# Designing a minibinder for a Rho RNA-binding domain protein

The target was a Rho RNA-BD domain-containing protein from the Bacteroidota/Chlorobiota group.

Target sequence: MSLIKKQPVKKTDEKKDVTINELIELLNNMGYRVRIEKGTFKGGFCLLREEKIFLLKKDLEQDKKISILASNIAEIGVEDIFIKPNLRELIENASTEEG

Starting binder: QSLNARLFPGMATYRMNLKELMRLLRKYGFYDEVEKLLNEKDEEKLGILMLIYGMSVAEKMAEEEGKPPAAEVIIDEQ

Modelled complex:
Amino acid sequence: MSLIKKQPVKKTDEKKDVTINELIELLNNMGYRVRIEKGTFKGGFCLLREEKIFLLKKDLEQDKKISILASNIAEIGVEDIFIKPNLRELIENASTEEG
Amino acid sequence: QSLNARLFPGMATYRMNLKELMRLLRKYGFYDEVEKLLNEKDEEKLGILMLIYGMSVAEKMAEEEGKPPAAEVIIDEQ
């Protein structure tokens, strides 16, 4: 069964993009400017000229972007922040995967 | 708000200025990156390159120390 695409219909890909953007917006609301850059790094928190920046590798798979964003947001902690329930659950699951 | 040390208690923090960054880049064999830093004339682009390359060396240092790859990088332009 070779339909050019090895994956099933990619409706989840559109949802994954929405999730990625929501996680990025959450970081923005937490005071972090998100930069997506090419490089050999995976990503993490930076401070430049007192600017708080989250650096994310550009060419990551959608699931990897979500994992990196969610687990790092979990490191900050979201208990005092309003987050829609599905997104909060995602973040909490990323940290409690026996991290 | 810059409560970085308290905000990330389990994450390694690597602080460097341009001189230290270039030394670390040379240590880990990133010689092309050193040349790009030396040739960049735009201060905003230079800052971005320092972040990108700083994260790369920070991940290398974390590997050597046996620490998780997640790291915080602080760039000083001194």

All structures and outcomes here came from prediction, and no binding was measured.

## The binder's fourth helix and second strand

The first trial changed the binder from M to A at position 11, I to N at 48 and I to R at 75. M11 had rested on target F45, I48 on target R35, and I75 on target L48 while pairing with the L47 backbone. Computed binding went down. No reliable pose emerged, and the loss of hydrophobic surface may have contributed.

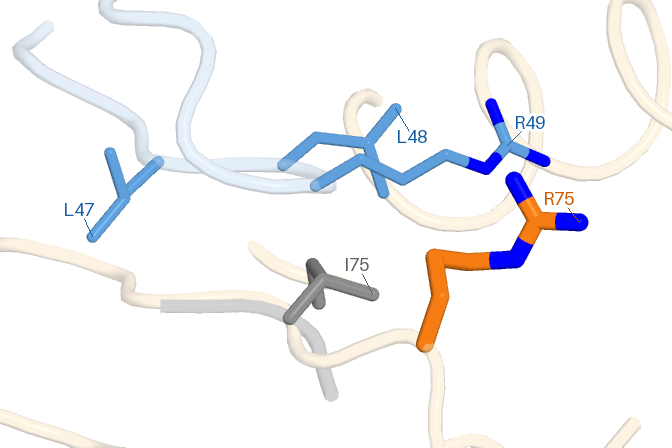
I to R at 75 near target L47, L48 and R49, with the old side chain gray, the new one orange and the target blue. Only one of the repeated predictions is pictured each time, with dashes for its possible hydrogen bonds; the text goes by what most predictions agree on, which may be fewer bonds.

The second trial, again on the starting design, made E to M at position 59, V to A at 73 and I to D at 74. E59 had contacted target F41 and the K42 backbone, V73 had paired with target F45 and L47, and I74 had touched L47. The variant ranked far worse. Its placement was uncertain, leaving no clear culprit.

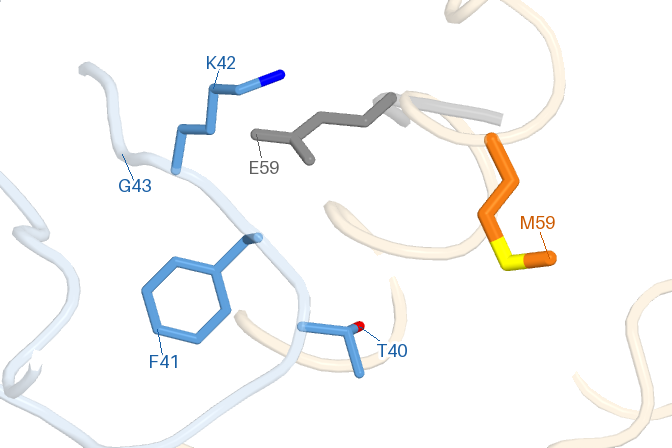
E to M at 59, beside target F41, K42 and G43.

Next came I to D at position 52 and I to F at 75. I52 had lain against target E37 and F41, and I75 against target L47 and L48. The pair was computed to be strongly unfavorable, with no dependable pose. An aspartate would plausibly be repelled by E37 and make a poor partner for an aromatic ring.

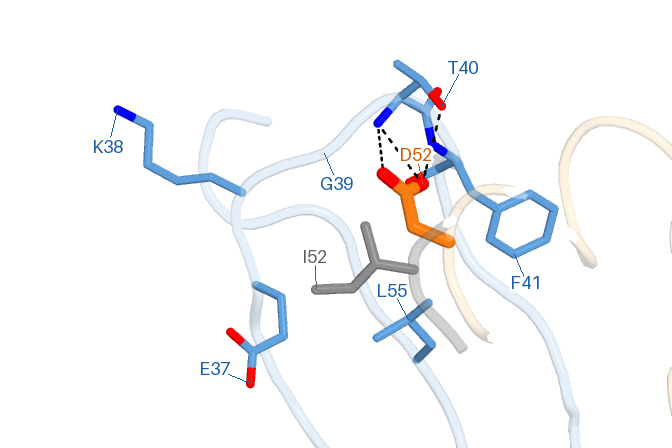
I to D at 52, facing target E37 and F41.

Trial 4 introduced G to K at position 10 and P to V at 69, neither previously in steady contact with the target. This design ranked better and became the parent, the design on which further mutations were made. K10 grazed target E75, and binder A70 now touched it too, while V69 stayed clear. A lysine near an acid, or a strand freed of proline, might have helped.

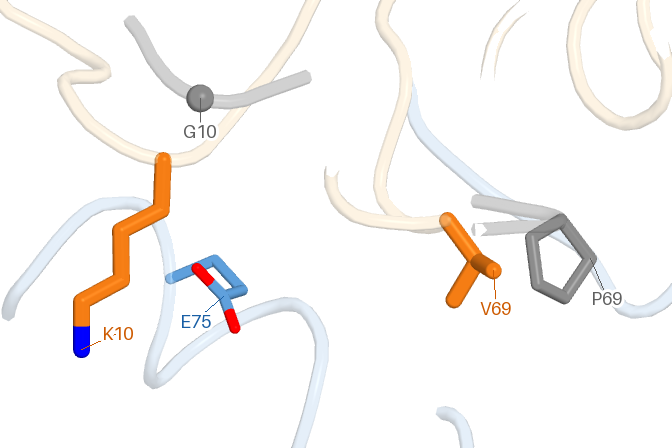
G to K at 10 and P to V at 69, shown with target E75.

Trial 5 combined F to I at position 8 with V to E at 73. In the parent, F8 touched target I76, and V73 paired with target F45 and L47. The variant was predicted to bind much more weakly and could not be placed reliably. Losing a ring and bringing charge to a hydrophobic strand were both possible causes.

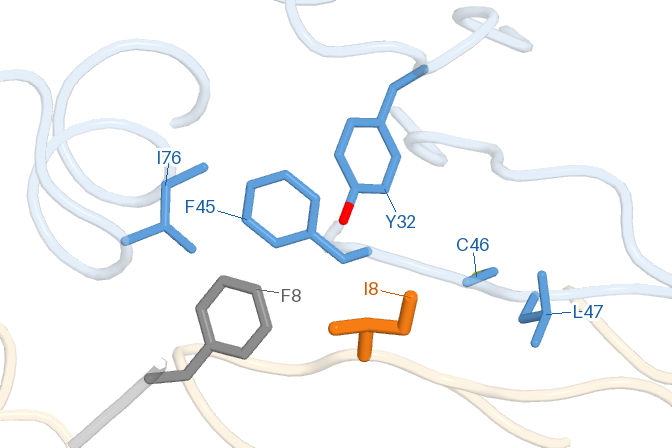
F to I at 8, near target Y32, F45 and I76.

In trial 6, S to L at position 56 replaced a hydrogen bond donor to target T40, and V to Y at 73 altered the same strand-pairing residue. Computed binding fell sharply. L56 lay against T40 without the hydrogen bond, and Y73 met target C46 and paired with L47. Binder A71 now paired with target F45, while binder M11, A70 and I74 lost contacts, suggesting that the strand had slipped.

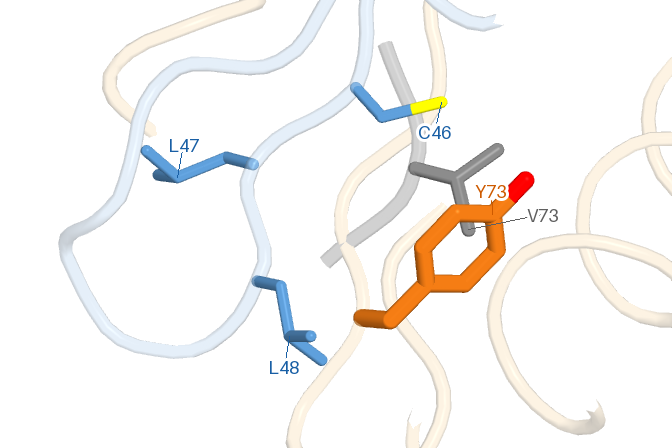
V to Y at 73, alongside target C46, L47 and L48.

Trial 7 made I to R at position 48, I to D at 74 and I to P at 75. These isoleucines had touched target R35, L47 and L48, respectively, with I75 also bonding to the L47 backbone. The set was predicted to stabilize the complex and was carried forward.

Binder R48 formed a salt bridge with target E37, despite the like charge of target R35 nearby. D74 lay against target R49, and P75 against target L48 and R49. Proline has no backbone NH to donate, and binder V73 lost its pairing with target F45, so the strand apparently settled into a new register. Better charge matching may have contributed, though no mutation was tested alone.

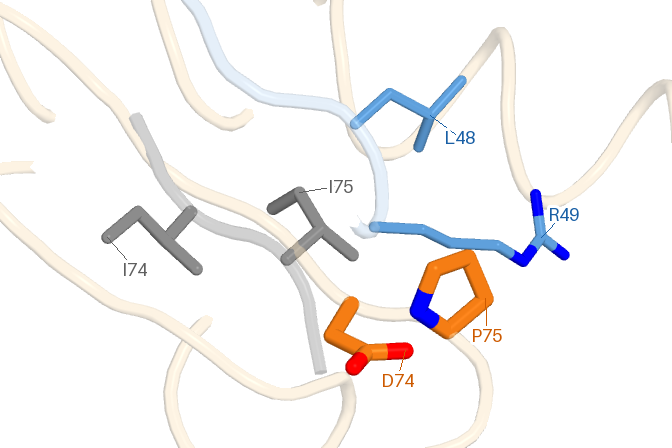
I to D at 74 and I to P at 75, next to target L48 and R49.

## Around target F45, F41 and R49

Trial 8 changed F to W at position 8 and K to F at 10. F8 now sat among target Y32, F45 and I76, while K10 only brushed target E75. The design ranked far worse than its parent and had no trustworthy pose. Tryptophan may have been too bulky for that site.

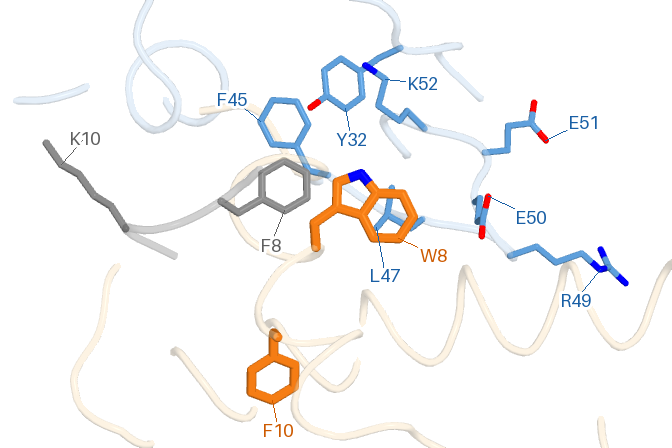
F to W at 8 and K to F at 10, with target residues including Y32, F45 and L47.

Trial 9 brought E to K at position 43, E to D at 59 and D to F at 74. E43 had skimmed target R49, and D74 had rested against it. E59 had touched target F41 and K42 and bonded to the K42 and G43 backbone. The combination was computed to be highly unfavorable. K43 and F74 made only glancing contact with R49, and the shorter D59 kept F41 and the K42 bond but no longer reached G43. Reduced reach and less negative charge near R49 could both have mattered.

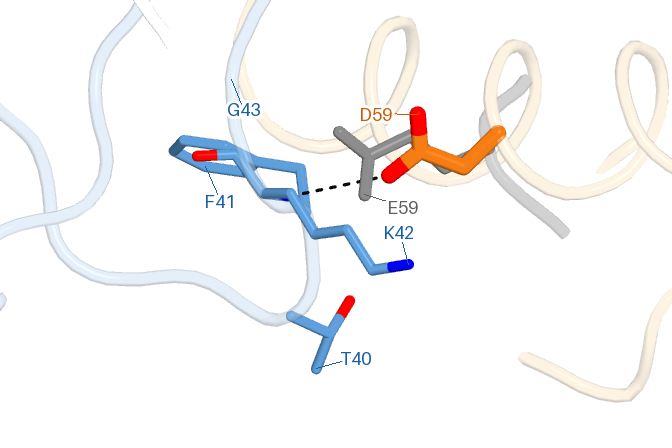
E to D at 59, beside target F41, K42 and G43.

The mutations in trial 10 were F to L at position 8, R to W at 48 and E to Q at 63. F8 had occupied its hydrophobic site, R48 had bridged to target E37, and E63 had no steady partner. Computed binding dropped steeply, and the pose was unresolved. Tryptophan could not supply the salt bridge, one plausible cost.

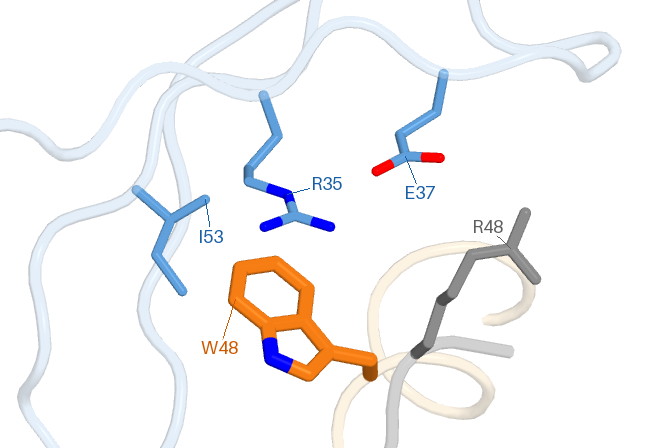
R to W at 48, near target R35, E37 and I53.

Trial 11 paired E to Q at position 20, which had no lasting target contact, with P to F at 75, which touched target L48 and R49. Much weaker binding was predicted. Q20 stayed clear, and F75 kept only R49. Binder V73 lost both L48 and its backbone bond to R49, and binder D76 lost its salt bridge to R49. The proline had probably helped hold this stretch in shape.

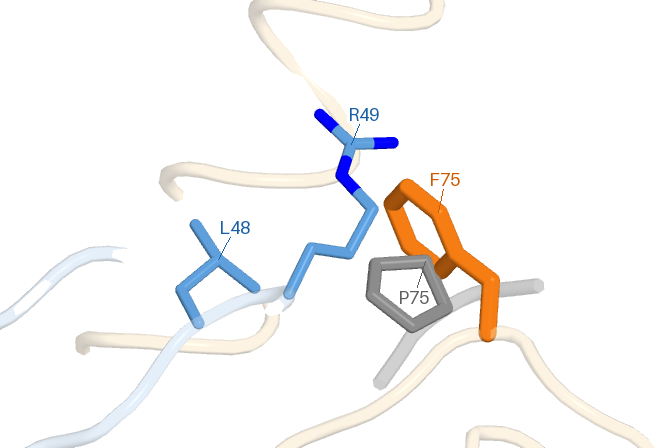
P to F at 75, next to target L48 and R49.

Trial 12 made L to Y at position 51 and D to N at 76. L51 had nestled among target R35, C46, I53 and L55, and D76 had formed the salt bridge with target R49. The changes were predicted to destabilize the complex greatly. With no credible pose, crowding by tyrosine and loss of the charge remained guesses.

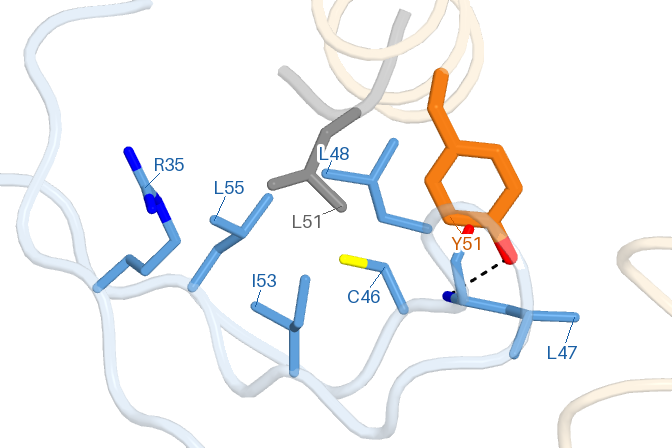
L to Y at 51, among target R35, C46, I53 and L55.

In trial 13 the changes were R to I at position 48, S to Y at 56 and D to T at 74, whose old partners were target E37, T40 and R49, respectively. The result ranked far worse. I48 touched target R35 without a salt bridge, and T74 lost steady contact. Y56 spread over target G39, T40 and F41 and bonded to the T40 backbone, so the cost may have come from removing the charges.

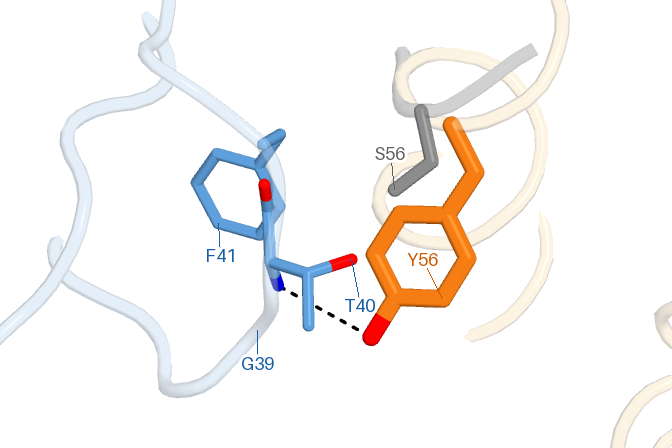
S to Y at 56, over target G39, T40 and F41.

Trial 14 changed F to M at position 8, in the site formed by target Y32, F45 and I76, and E to D at 43, at the fringe of target R49. Computed binding went far down. D43 still grazed R49, but M8 had no steady contact, suggesting that a flexible chain replaced the ring poorly.

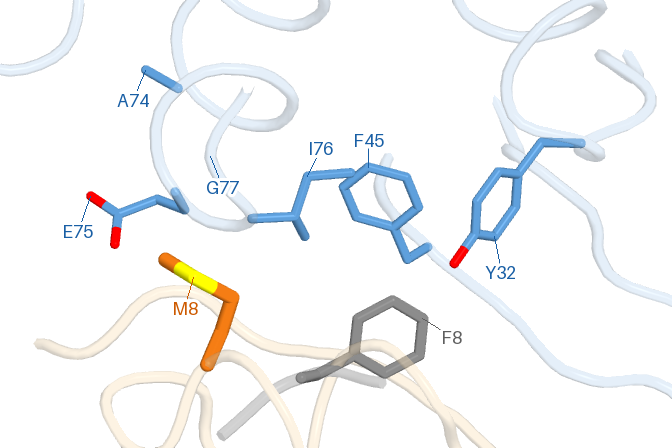
F to M at 8, with target Y32, F45 and I76.

Trial 15 repeated both mutations and added E to D at position 72, which lay on target L47. This too was computed to be strongly unfavorable. D72 kept L47 and D43 still skimmed R49, but M8 reached only target Y32, and binder M11 lost target E75. The missing ring again seemed the likeliest explanation.

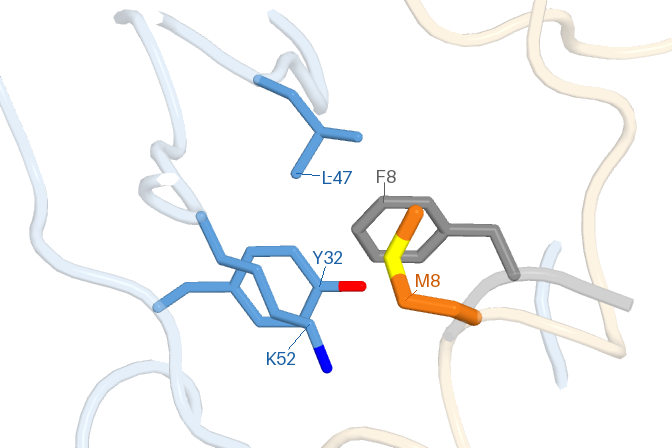
F to M at 8, with target Y32, L47 and K52.

## The target's G39–G43 loop and the strand beyond it

Trial 16 made S to Y at position 56, E to N at 64 and A to V at 71. S56 had bonded to target T40, E64 had no steady contact, and A71 had paired with target F45 and L47. The variant was predicted to bind more tightly and became the parent.

Y56 covered target G39, T40 and F41, while N64 stayed clear. V71 kept the backbone pairing and added target C46, and valine's preference for strands may also have helped. Tyrosine at 56 had also appeared in the much poorer trial 13, so its value had to be judged alongside the accompanying mutations.

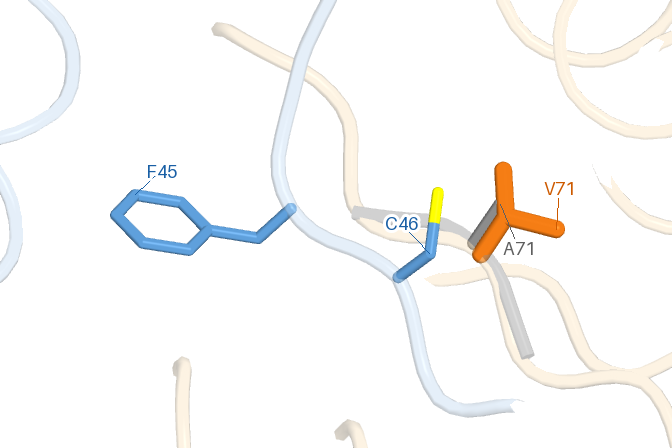
A to V at 71, against target F45 and C46.

Trial 17 changed V to I at position 71, beside target F45, C46 and L47, and D to A at 74, beside target R49. It ranked far worse, without a reliable pose. The larger isoleucine may have crowded the paired strands, and alanine offered R49 no charge.

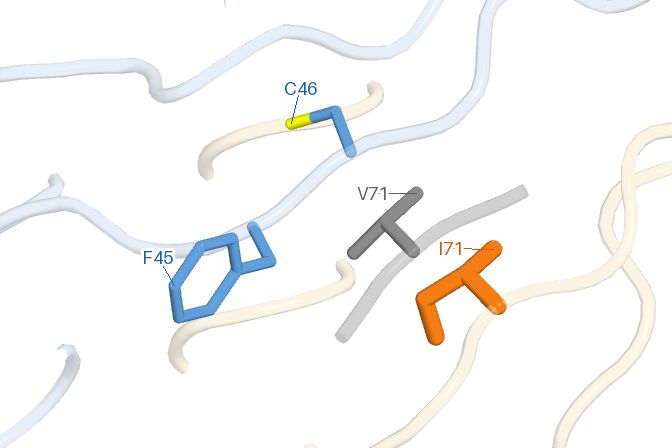
V to I at 71, near target F45 and C46.

Trial 18 combined L to F at position 7, Y to I at 56 and E to A at 59. L7 had touched target L47, while Y56 and E59 together had held the target loop from G39 to G43. A large destabilization was predicted. The pose was uncertain, but trimming both side chains plausibly loosened the grip on that loop.

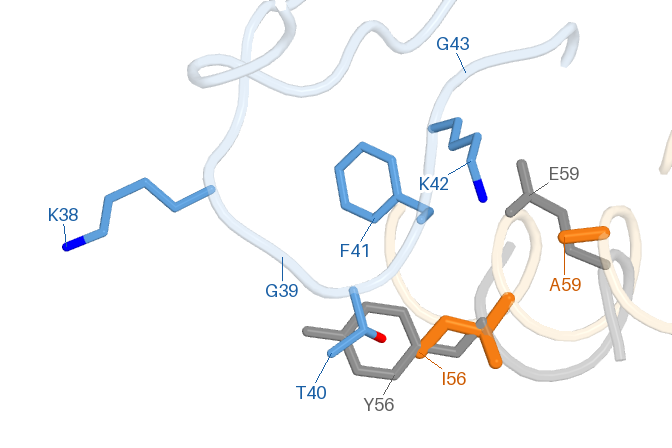
Y to I at 56 and E to A at 59, along target G39 to G43.

Trial 19 made L to V at position 3 and E to W at 72, both neighbors of target L47. Computed binding went down. W72 kept L47 and bonded to the target R49 backbone, but V3 lost contact and binder F8 left target I76. The new bond apparently did not repay the lost packing.

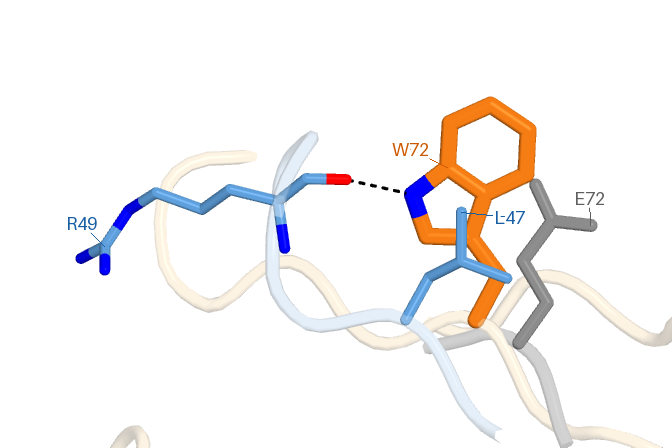
E to W at 72, beside target L47 and R49.

## The whole interface

The best design came from trial 16 and carried the mutations of trials 4, 7 and 16. It ranked far better than the start, with a confidently predicted interface.

Final binder: QSLNARLFPKMATYRMNLKELMRLLRKYGFYDEVEKLLNEKDEEKLGRLMLIYGMYVAEKMAENEGKPVAVEVDPDEQ

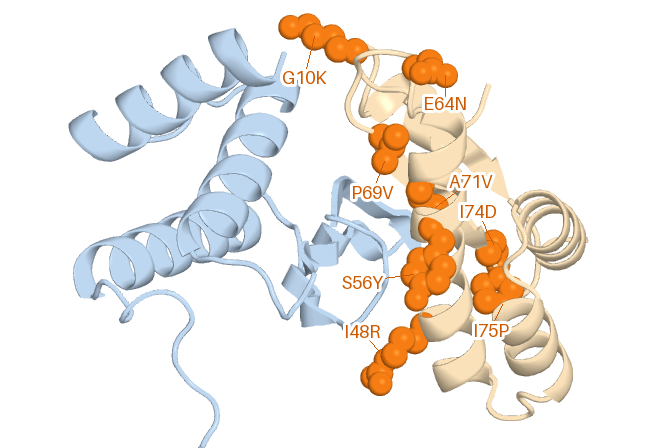
The final complex, with the target pale blue, the binder pale orange and side chains that differ from the start as orange spheres.

The predictions favored a binder strand paired with target F45, L47 and R49, using valines at binder positions 71 and 73 and followed by proline at 75. Hydrophobic residues flanked it: binder L3 and L7 on target L47, F8 among target Y32, F45 and I76, and M11 on F45. On the other side, binder L51, I52 and M55 covered the surface around target F41, C46, I53 and L55.

At the edges, the predictions favored binder R48 opposite target E37, acids at binder 74 and 76 near target R49, and binder Y56 and a full-length E59 along the target's G39–G43 loop. They disfavored variants that replaced F8, enlarged L51 or V71, put an acid at 52 or 73, shortened E59, or removed those matched charges. Because every trial combined mutations, these preferences remained inferences about individual positions.